Side-chain recognition in a nanobody against Drosophila primo-2

The target was low molecular weight phosphotyrosine protein phosphatase 2 (primo-2) from Drosophila melanogaster.

Target sequence: MGKRSQKSSVLMVCVGNLCRSPIAEAVMRDLVARAGLQGEWHVESAGIEDWHSGHQPDERALNVLARHNIEYNGKARVLAPEDFLEFDYIFAMDLSNLAALRRMAPKGTTAKLLILGNFGLKPDERIIEDPYYDIGEASFEEIYRQCSIACRNFLKQARLKQIM

Starting nanobody (VHH), numbered sequentially along the chain: EVQLVESGGGLVQPGGSLTLSCAASGSTFSRYALAWYRQAPGKKRELVAGITSGGRTVYMDSVKGRFTISRDNAKNSVYLQMNSLRAEDTAVYYCAAHTWYEPYGRLDYWGQGTLVTVSS

Structure prediction before any mutation:
Amino acid sequence: MGKRSQKSSVLMVCVGNLCRSPIAEAVMRDLVARAGLQGEWHVESAGIEDWHSGHQPDERALNVLARHNIEYNGKARVLAPEDFLEFDYIFAMDLSNLAALRRMAPKGTTAKLLILGNFGLKPDERIIEDPYYDIGEASFEEIYRQCSIACRNFLKQARLKQIM
Amino acid sequence: EVQLVESGGGLVQPGGSLTLSCAASGSTFSRYALAWYRQAPGKKRELVAGITSGGRTVYMDSVKGRFTISRDNAKNSVYLQMNSLRAEDTAVYYCAAHTWYEPYGRLDYWGQGTLVTVSS
Repeated sequence: MGKRSQKSSVLMVCVGNLCRSPIAEAVMRDLVARAGLQGEWHVESAGIEDWHSGHQPDERALNVLARHNIEYNGKARVLAPEDFLEFDYIFAMDLSNLAALRRMAPKGTTAKLLILGNFGLKPDERIIEDPYYDIGEASFEEIYRQCSIACRNFLKQARLKQIM
Repeated sequence: EVQLVESGGGLVQPGGSLTLSCAASGSTFSRYALAWYRQAPGKKRELVAGITSGGRTVYMDSVKGRFTISRDNAKNSVYLQMNSLRAEDTAVYYCAAHTWYEPYGRLDYWGQGTLVTVSS
């Protein structure tokens, strides 16, 4: 039995699938597991660009997740046209990600294309900024915080069937 | 392995302009994300501008509208056009390449830096 035919499915997307979307994926998967919902939710992440397909996330992302007791074993992959038909929700981290998703979406797309930070974050925090060029781990810790709030809020709203 | 060499730094009056150049050697340039960072005395190194392999740019707020990053993949070079320079822009400017190297994950390469001084 396929996960997509019976489960709610979430795809977390950023440009390279190394920094933001792996953190969002890991946080969402951890929340699902803690709620006992692993049989009801499927979570993945992907990148808009294929620069790093097959590579592990940025070490800073892995370090932040480890500090919060979350292991992550995923590898980067590029977004495929099939994802727009197979996932219920595709989350952008920022507005340029969302614009790219809208441009890439094939005719007949059924996935809801959303900004992750619109769920529970204050207006000035809703964009989960690209940390790629930052030095150190402070921005990755902030991304973890943003993802934690947003994923928790999204899961709550989704379970109450309040997401349009 | 990538070696990065910056040039174009110097002394300039407030309001003036400089173009920084960074030449890369030794590998396929077109797949790198490239950036300029700066470090003023007593301050931490900070991002000034970045450009992805696909050409998307980012800028720190204080330089938006004044600085332009560009890349020329045929010449293996990245440039920073700095206009309307201010005393606060005085710093050592570093070119950086961000690449993926399988055994070690992401690897950052840094140039040696070029000094920009904005003074009357």

All structures and binding outcomes here were predicted from modeled complexes, and none was measured.

1. The first variant, S27F/R31S/L107F, put phenylalanines into the binder's CDR1 and CDR3 and removed a positive charge from CDR1. The starting design, which served as the baseline, had no reliable placement on the target, so the old residues had no assignable partners. The variant was predicted to bind just as poorly. It also lacked a defined position, and the added aromatic surface was not carried forward.

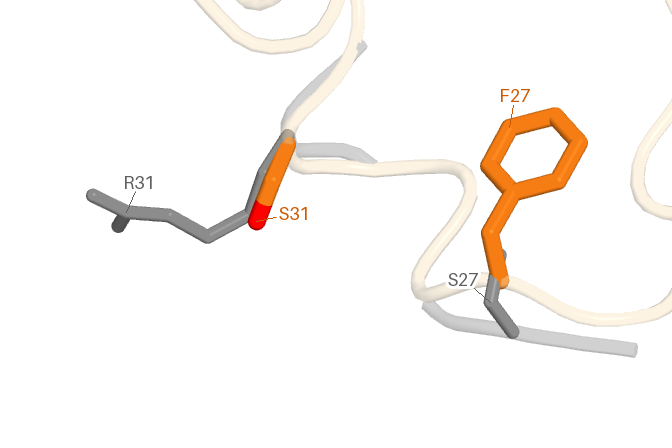
R31S and S27F, with the old binder laid onto the new pose, old side chains in gray and new in orange; target residues, blue in close-ups, are too distant to be drawn here. Only one of the repeated predictions is pictured each time, with dashes for its possible hydrogen bonds; the text counts only contacts that most of the models share.

2. R31I/Y101S exchanged the CDR1 arginine for a branched hydrocarbon and a CDR3 tyrosine for a small polar residue. Neither old side chain had a known contact. In the prediction, these swaps left the complex as weak as before. No clear binding mode emerged to interpret, and the starting design remained the baseline.

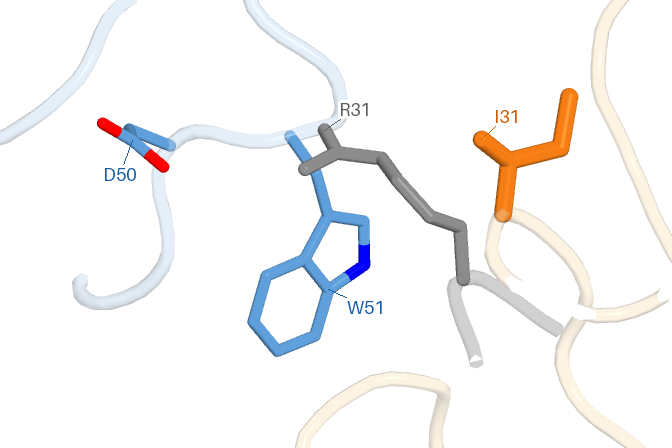
The binder's R31I swap, shown with target D50 and W51.

3. A33Y/S53E/H98M altered all three binding loops, adding a ring to CDR1, an acid to CDR2 and a flexible nonpolar chain to CDR3. What the original residues touched was unresolved. The binder bearing these swaps was computed to perform as poorly as the baseline. Its orientation stayed uncertain, and the swaps were dropped.

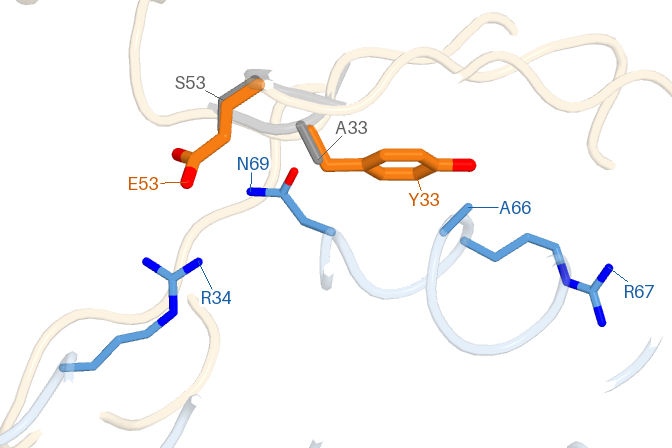
A33Y and S53E with target R34, A66, R67 and N69, the old binder laid onto the new pose.

4. R31I/V58R/Y101S repeated variant 2 and added an arginine in place of a CDR2 valine, again at positions without established partners. With these swaps, predicted affinity climbed, and the variant became the baseline. Only V58R distinguished it from variant 2, which suggested that a long, positively charged side chain helped in this background. The binder still could not be placed with confidence, so no particular contact explained the gain.

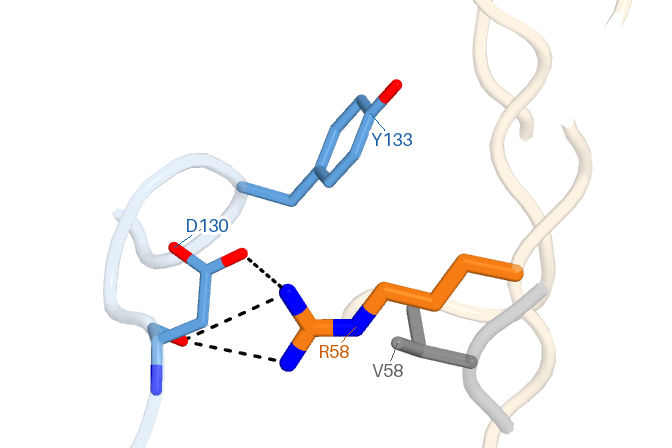
The binder's V58R swap, shown with target D130 and Y133.

5. R58V/H98Y/L107T restored the CDR2 valine and placed tyrosine and threonine in CDR3. The outgoing residues had no dependable contacts. The variant probably bound the target about as well as the baseline, according to the model, and was not retained. Its geometry remained unsettled. Either the binder's R58 mattered less than variant 4 had implied, or the CDR3 swaps offset its loss.

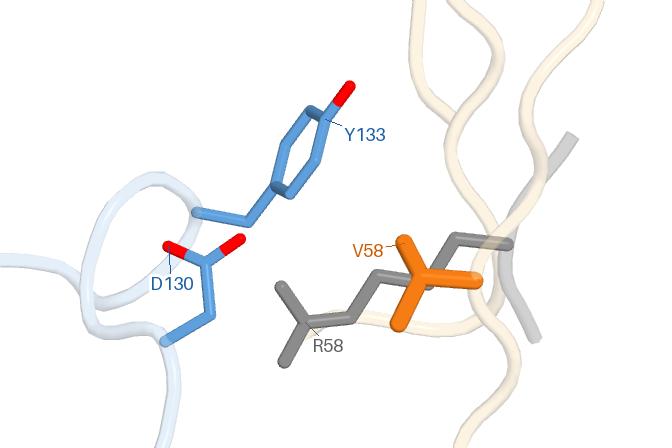
The binder's R58V swap, shown with target D130 and Y133.

6. R56T/R58W/E102H removed two arginines from CDR2 and an acid from CDR3, none with an identified partner. The computed effect was to destabilize the complex, and the baseline stood. Loss of positive charge from CDR2 was one possible cause, but without a trustworthy structure it could not be separated from the bulk of the tryptophan or the change in CDR3.

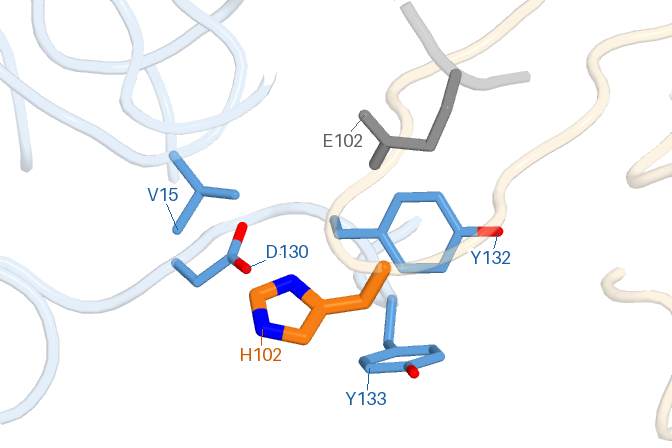
E102H with target V15, D130, Y132 and Y133, the old binder laid onto the new pose.

7. I31R/R58V reversed two baseline swaps whose contacts were still unknown, leaving Y101S as the only difference from the start. This binder was predicted to perform much like the baseline, which was kept. It too had no settled placement. The result cast further doubt on R58 as the sole source of the earlier gain.

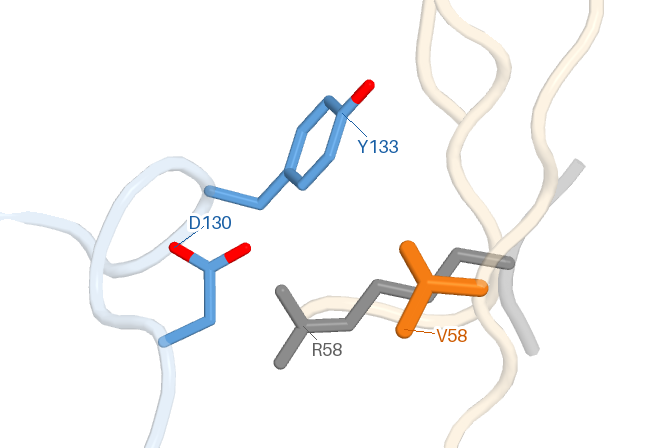
R58V in the binder, drawn beside target D130 and Y133.

8. A33S/S53Y/Y104S/L107T added a hydroxyl to CDR1 and an aromatic ring to CDR2 while shrinking two CDR3 side chains. No contacts could be assigned to the residues replaced. Predicted affinity rose sharply, and all four swaps entered the baseline. The binder now took a defined position against the target's loops. Its S33 hydrogen-bonded to target Y132 and lay against both Y132 and Y133, while its Y53 rested on target W51. In CDR3, S104 only grazed target Q56 and E59, and T107 made no lasting contact. Pairing a tyrosine with the broad indole of W51 plausibly buried useful surface, and removing the ring at binder position 104 may have eased the fit. No swap was tested alone, however, so the gain belonged to the set.

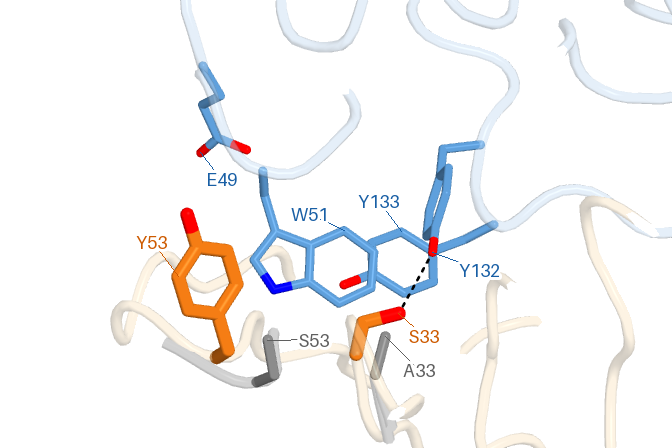
The binder's A33S and S53Y swaps, shown with target E49, W51, Y132 and Y133.

9. S33A/D61K/T107E removed the hydroxyl that bonded to target Y132 and changed the charge at a framework and a CDR3 position, neither in steady contact with the target. The variant was expected to bind about equally well, and the baseline was unchanged. Binder A33 kept the packing against target Y133 but lost Y132, and K61 and E107 found no partners. Elsewhere, binder R58 gained packing against target D130. The serine's hydrogen bond appeared dispensable, perhaps because such a bond largely replaces one made with water.

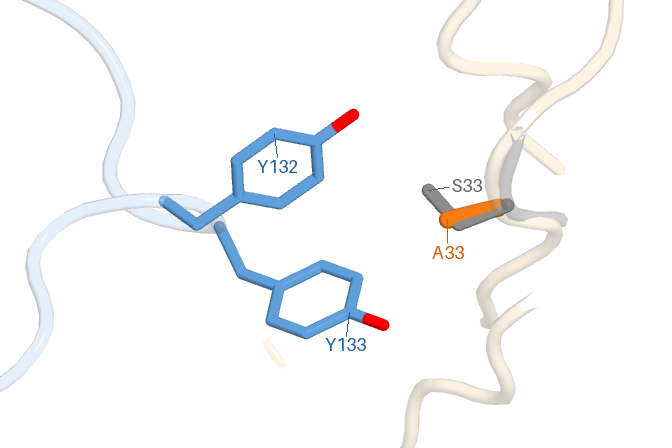
The binder's S33A swap, shown with target Y132 and Y133.

10. Y32M/G50V/H98I/W100H/G105L replaced three ring-bearing residues and two glycines. Binder Y32 had hydrogen-bonded to target E49 and lain against W51, H52 and Y132. In CDR3, H98 had met target Y132 and Y133, and W100 had spread across target L18, W51, H52, H55, P57 and D58. Binder G50 and G105 had brushed target Y133 and Q56, respectively. The swaps severely destabilized the modeled complex and were discarded. The binder no longer held a definite position. Lost aromatic packing and crowding at the former glycines were both reasonable explanations, but their shares could not be separated.

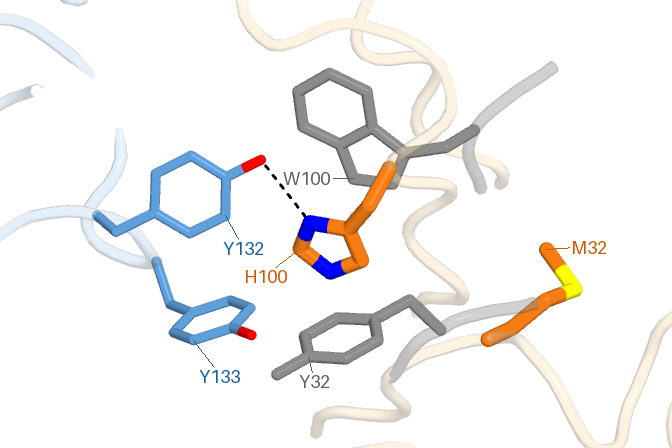
W100H and Y32M with target Y132 and Y133, the old binder laid onto the new pose.

11. F29S/S33A trimmed two CDR1 residues. F29 had made no persistent target contact, whereas S33 had engaged target Y132 and Y133. The binder bearing this pair performed like the baseline in the prediction and did not replace it. Its S29 lightly touched target W51, its A33 again kept only target Y133, and its W100 gained contact with target Q56. As in variant 9, a small side chain seemed sufficient at position 33, with or without a hydroxyl.

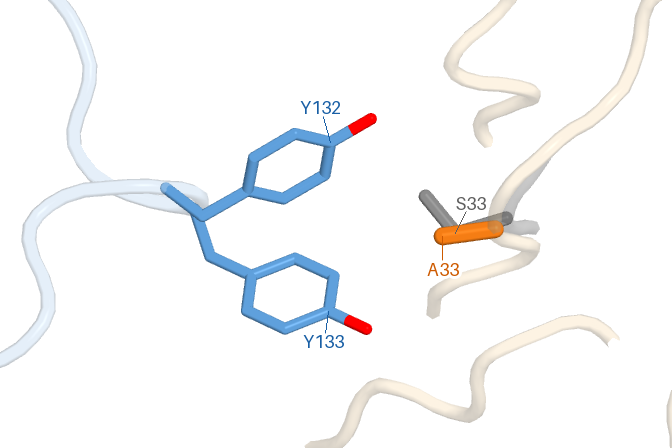
S33A in the binder, drawn beside target Y132 and Y133.

12. S30R/S33A/G54S/R58K/S104H ranged over all three loops. Binder S30 had skimmed target W51, S33 had bonded to target Y132, and G54 had lacked a steady partner. Binder R58 had held target D130 by a salt bridge and a backbone hydrogen bond while leaning on Y133, and binder S104 had grazed target Q56 and E59. Computed affinity climbed, making this variant the baseline. The new R30 packed against target W51 and A33 against target Y133, while S54 and H104 made glancing contact with target E49 and Q56, respectively. K58 kept the backbone bond and the packing but lost the salt bridge, and binder W100 lost its contact with target H52. Arginine's long chain and flat, charged tip suit an indole ring, so R30 was a plausible contributor, although it was never isolated.

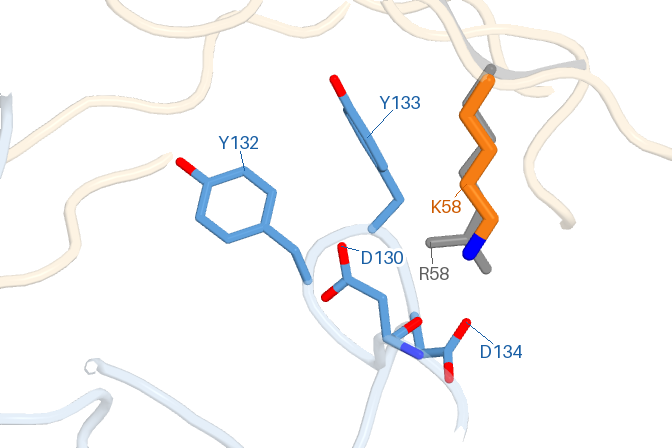
The binder's R58K swap, shown with target D130, Y132, Y133 and D134.

13. S54A/H104S changed the CDR2 and CDR3 residues that just reached target E49 and Q56. The variant was predicted to bind about as well as the baseline and was not adopted. A54 had no steady partner, and S104 brushed target Q56 and E59. Both positions seemed peripheral, which suggested that the preceding gain had come from among S30R, S33A and R58K.

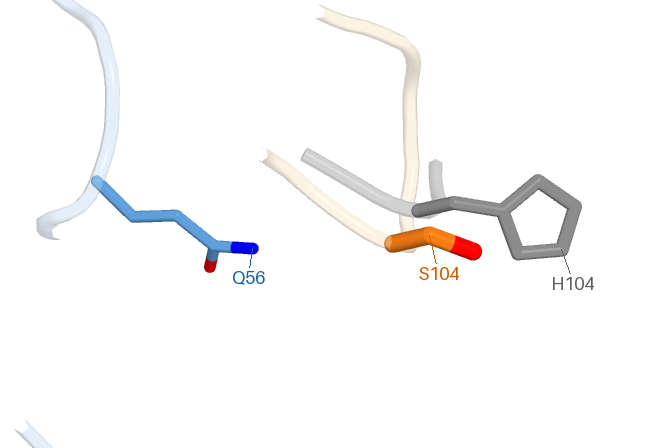
The binder's H104S swap, shown with target Q56.

14. G50I placed a bulky, branched side chain on a CDR2 glycine that had made only faint contact with target Y133. This single swap greatly destabilized the predicted complex and was rejected. No reliable binding position remained. The glycine probably left room for the target's Y133 ring, or allowed a backbone shape that isoleucine could not adopt. Either reading also fitted variant 10, which had carried valine here.

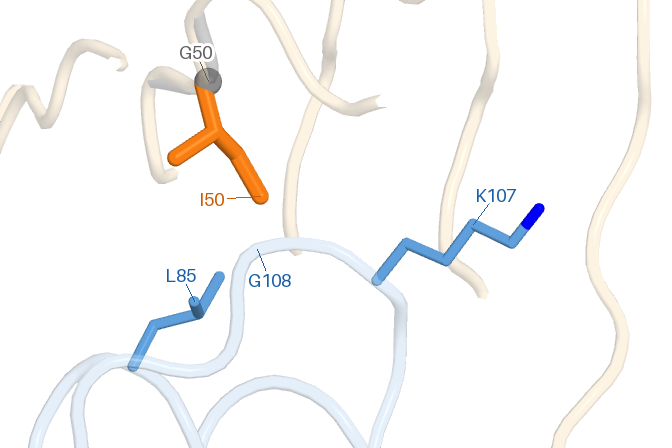
G50I with target L85, K107 and G108, the old binder laid onto the new pose.

The best design was variant 12, with far stronger predicted binding than the start and a confidently modeled interface. Its net changes were S30R/R31I/S53Y/G54S/V58K/Y101S/Y104H/L107T.

Final sequence: EVQLVESGGGLVQPGGSLTLSCAASGSTFRIYALAWYRQAPGKKRELVAGITYSGRTKYMDSVKGRFTISRDNAKNSVYLQMNSLRAEDTAVYYCAAHTWSEPHGRTDYWGQGTLVTVSS

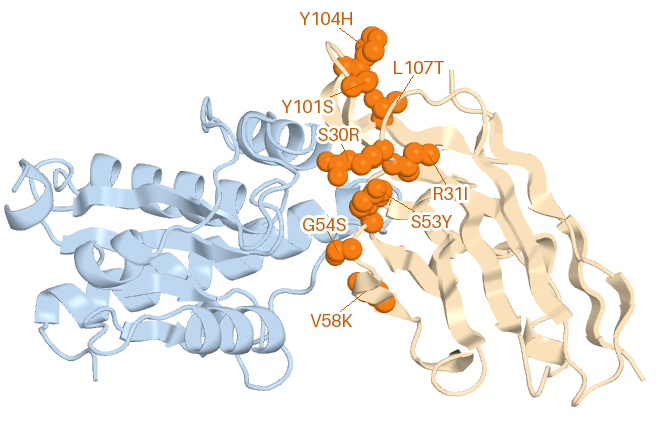
The whole final complex, with the target in pale blue, the binder in pale orange and side chains that differ from the start as orange spheres.

The predictions favored a binder that enclosed the aromatic residues of the target's loops. Target Y133 was surrounded by binder A33, A35, L47, K58 and H98, with hydrogen bonds from the backbone of binder I51 and from binder Y37 to its own backbone. Target Y132 met binder Y32, H98 and R106. Target W51 was covered by the broad side chains of binder R30, Y32 and Y53, and target H55 by binder W100. The framework also took part, with Y37, R45 and W110 against target I135.

Polar partners complemented the target's acids. Binder Y32 and R56 engaged target E49, binder K58 bonded to the backbone of target D130, and binder R106 paired with target D58, although it also lay near the like charge of target R60. Many of these contacts were never tested individually.

On the binder, the predictions thus favored aromatic rings at 32, 53, 98 and 100, long basic side chains at 30, 56, 58 and 106, alanine or serine at 33 and, most directly, glycine at 50. They tolerated the swaps tried at 29, 54, 61 and 107, and either serine or histidine at 104. They disfavored replacing the central aromatics together, though that evidence was confounded by the accompanying glycine swaps, and above all they disfavored branched bulk at position 50.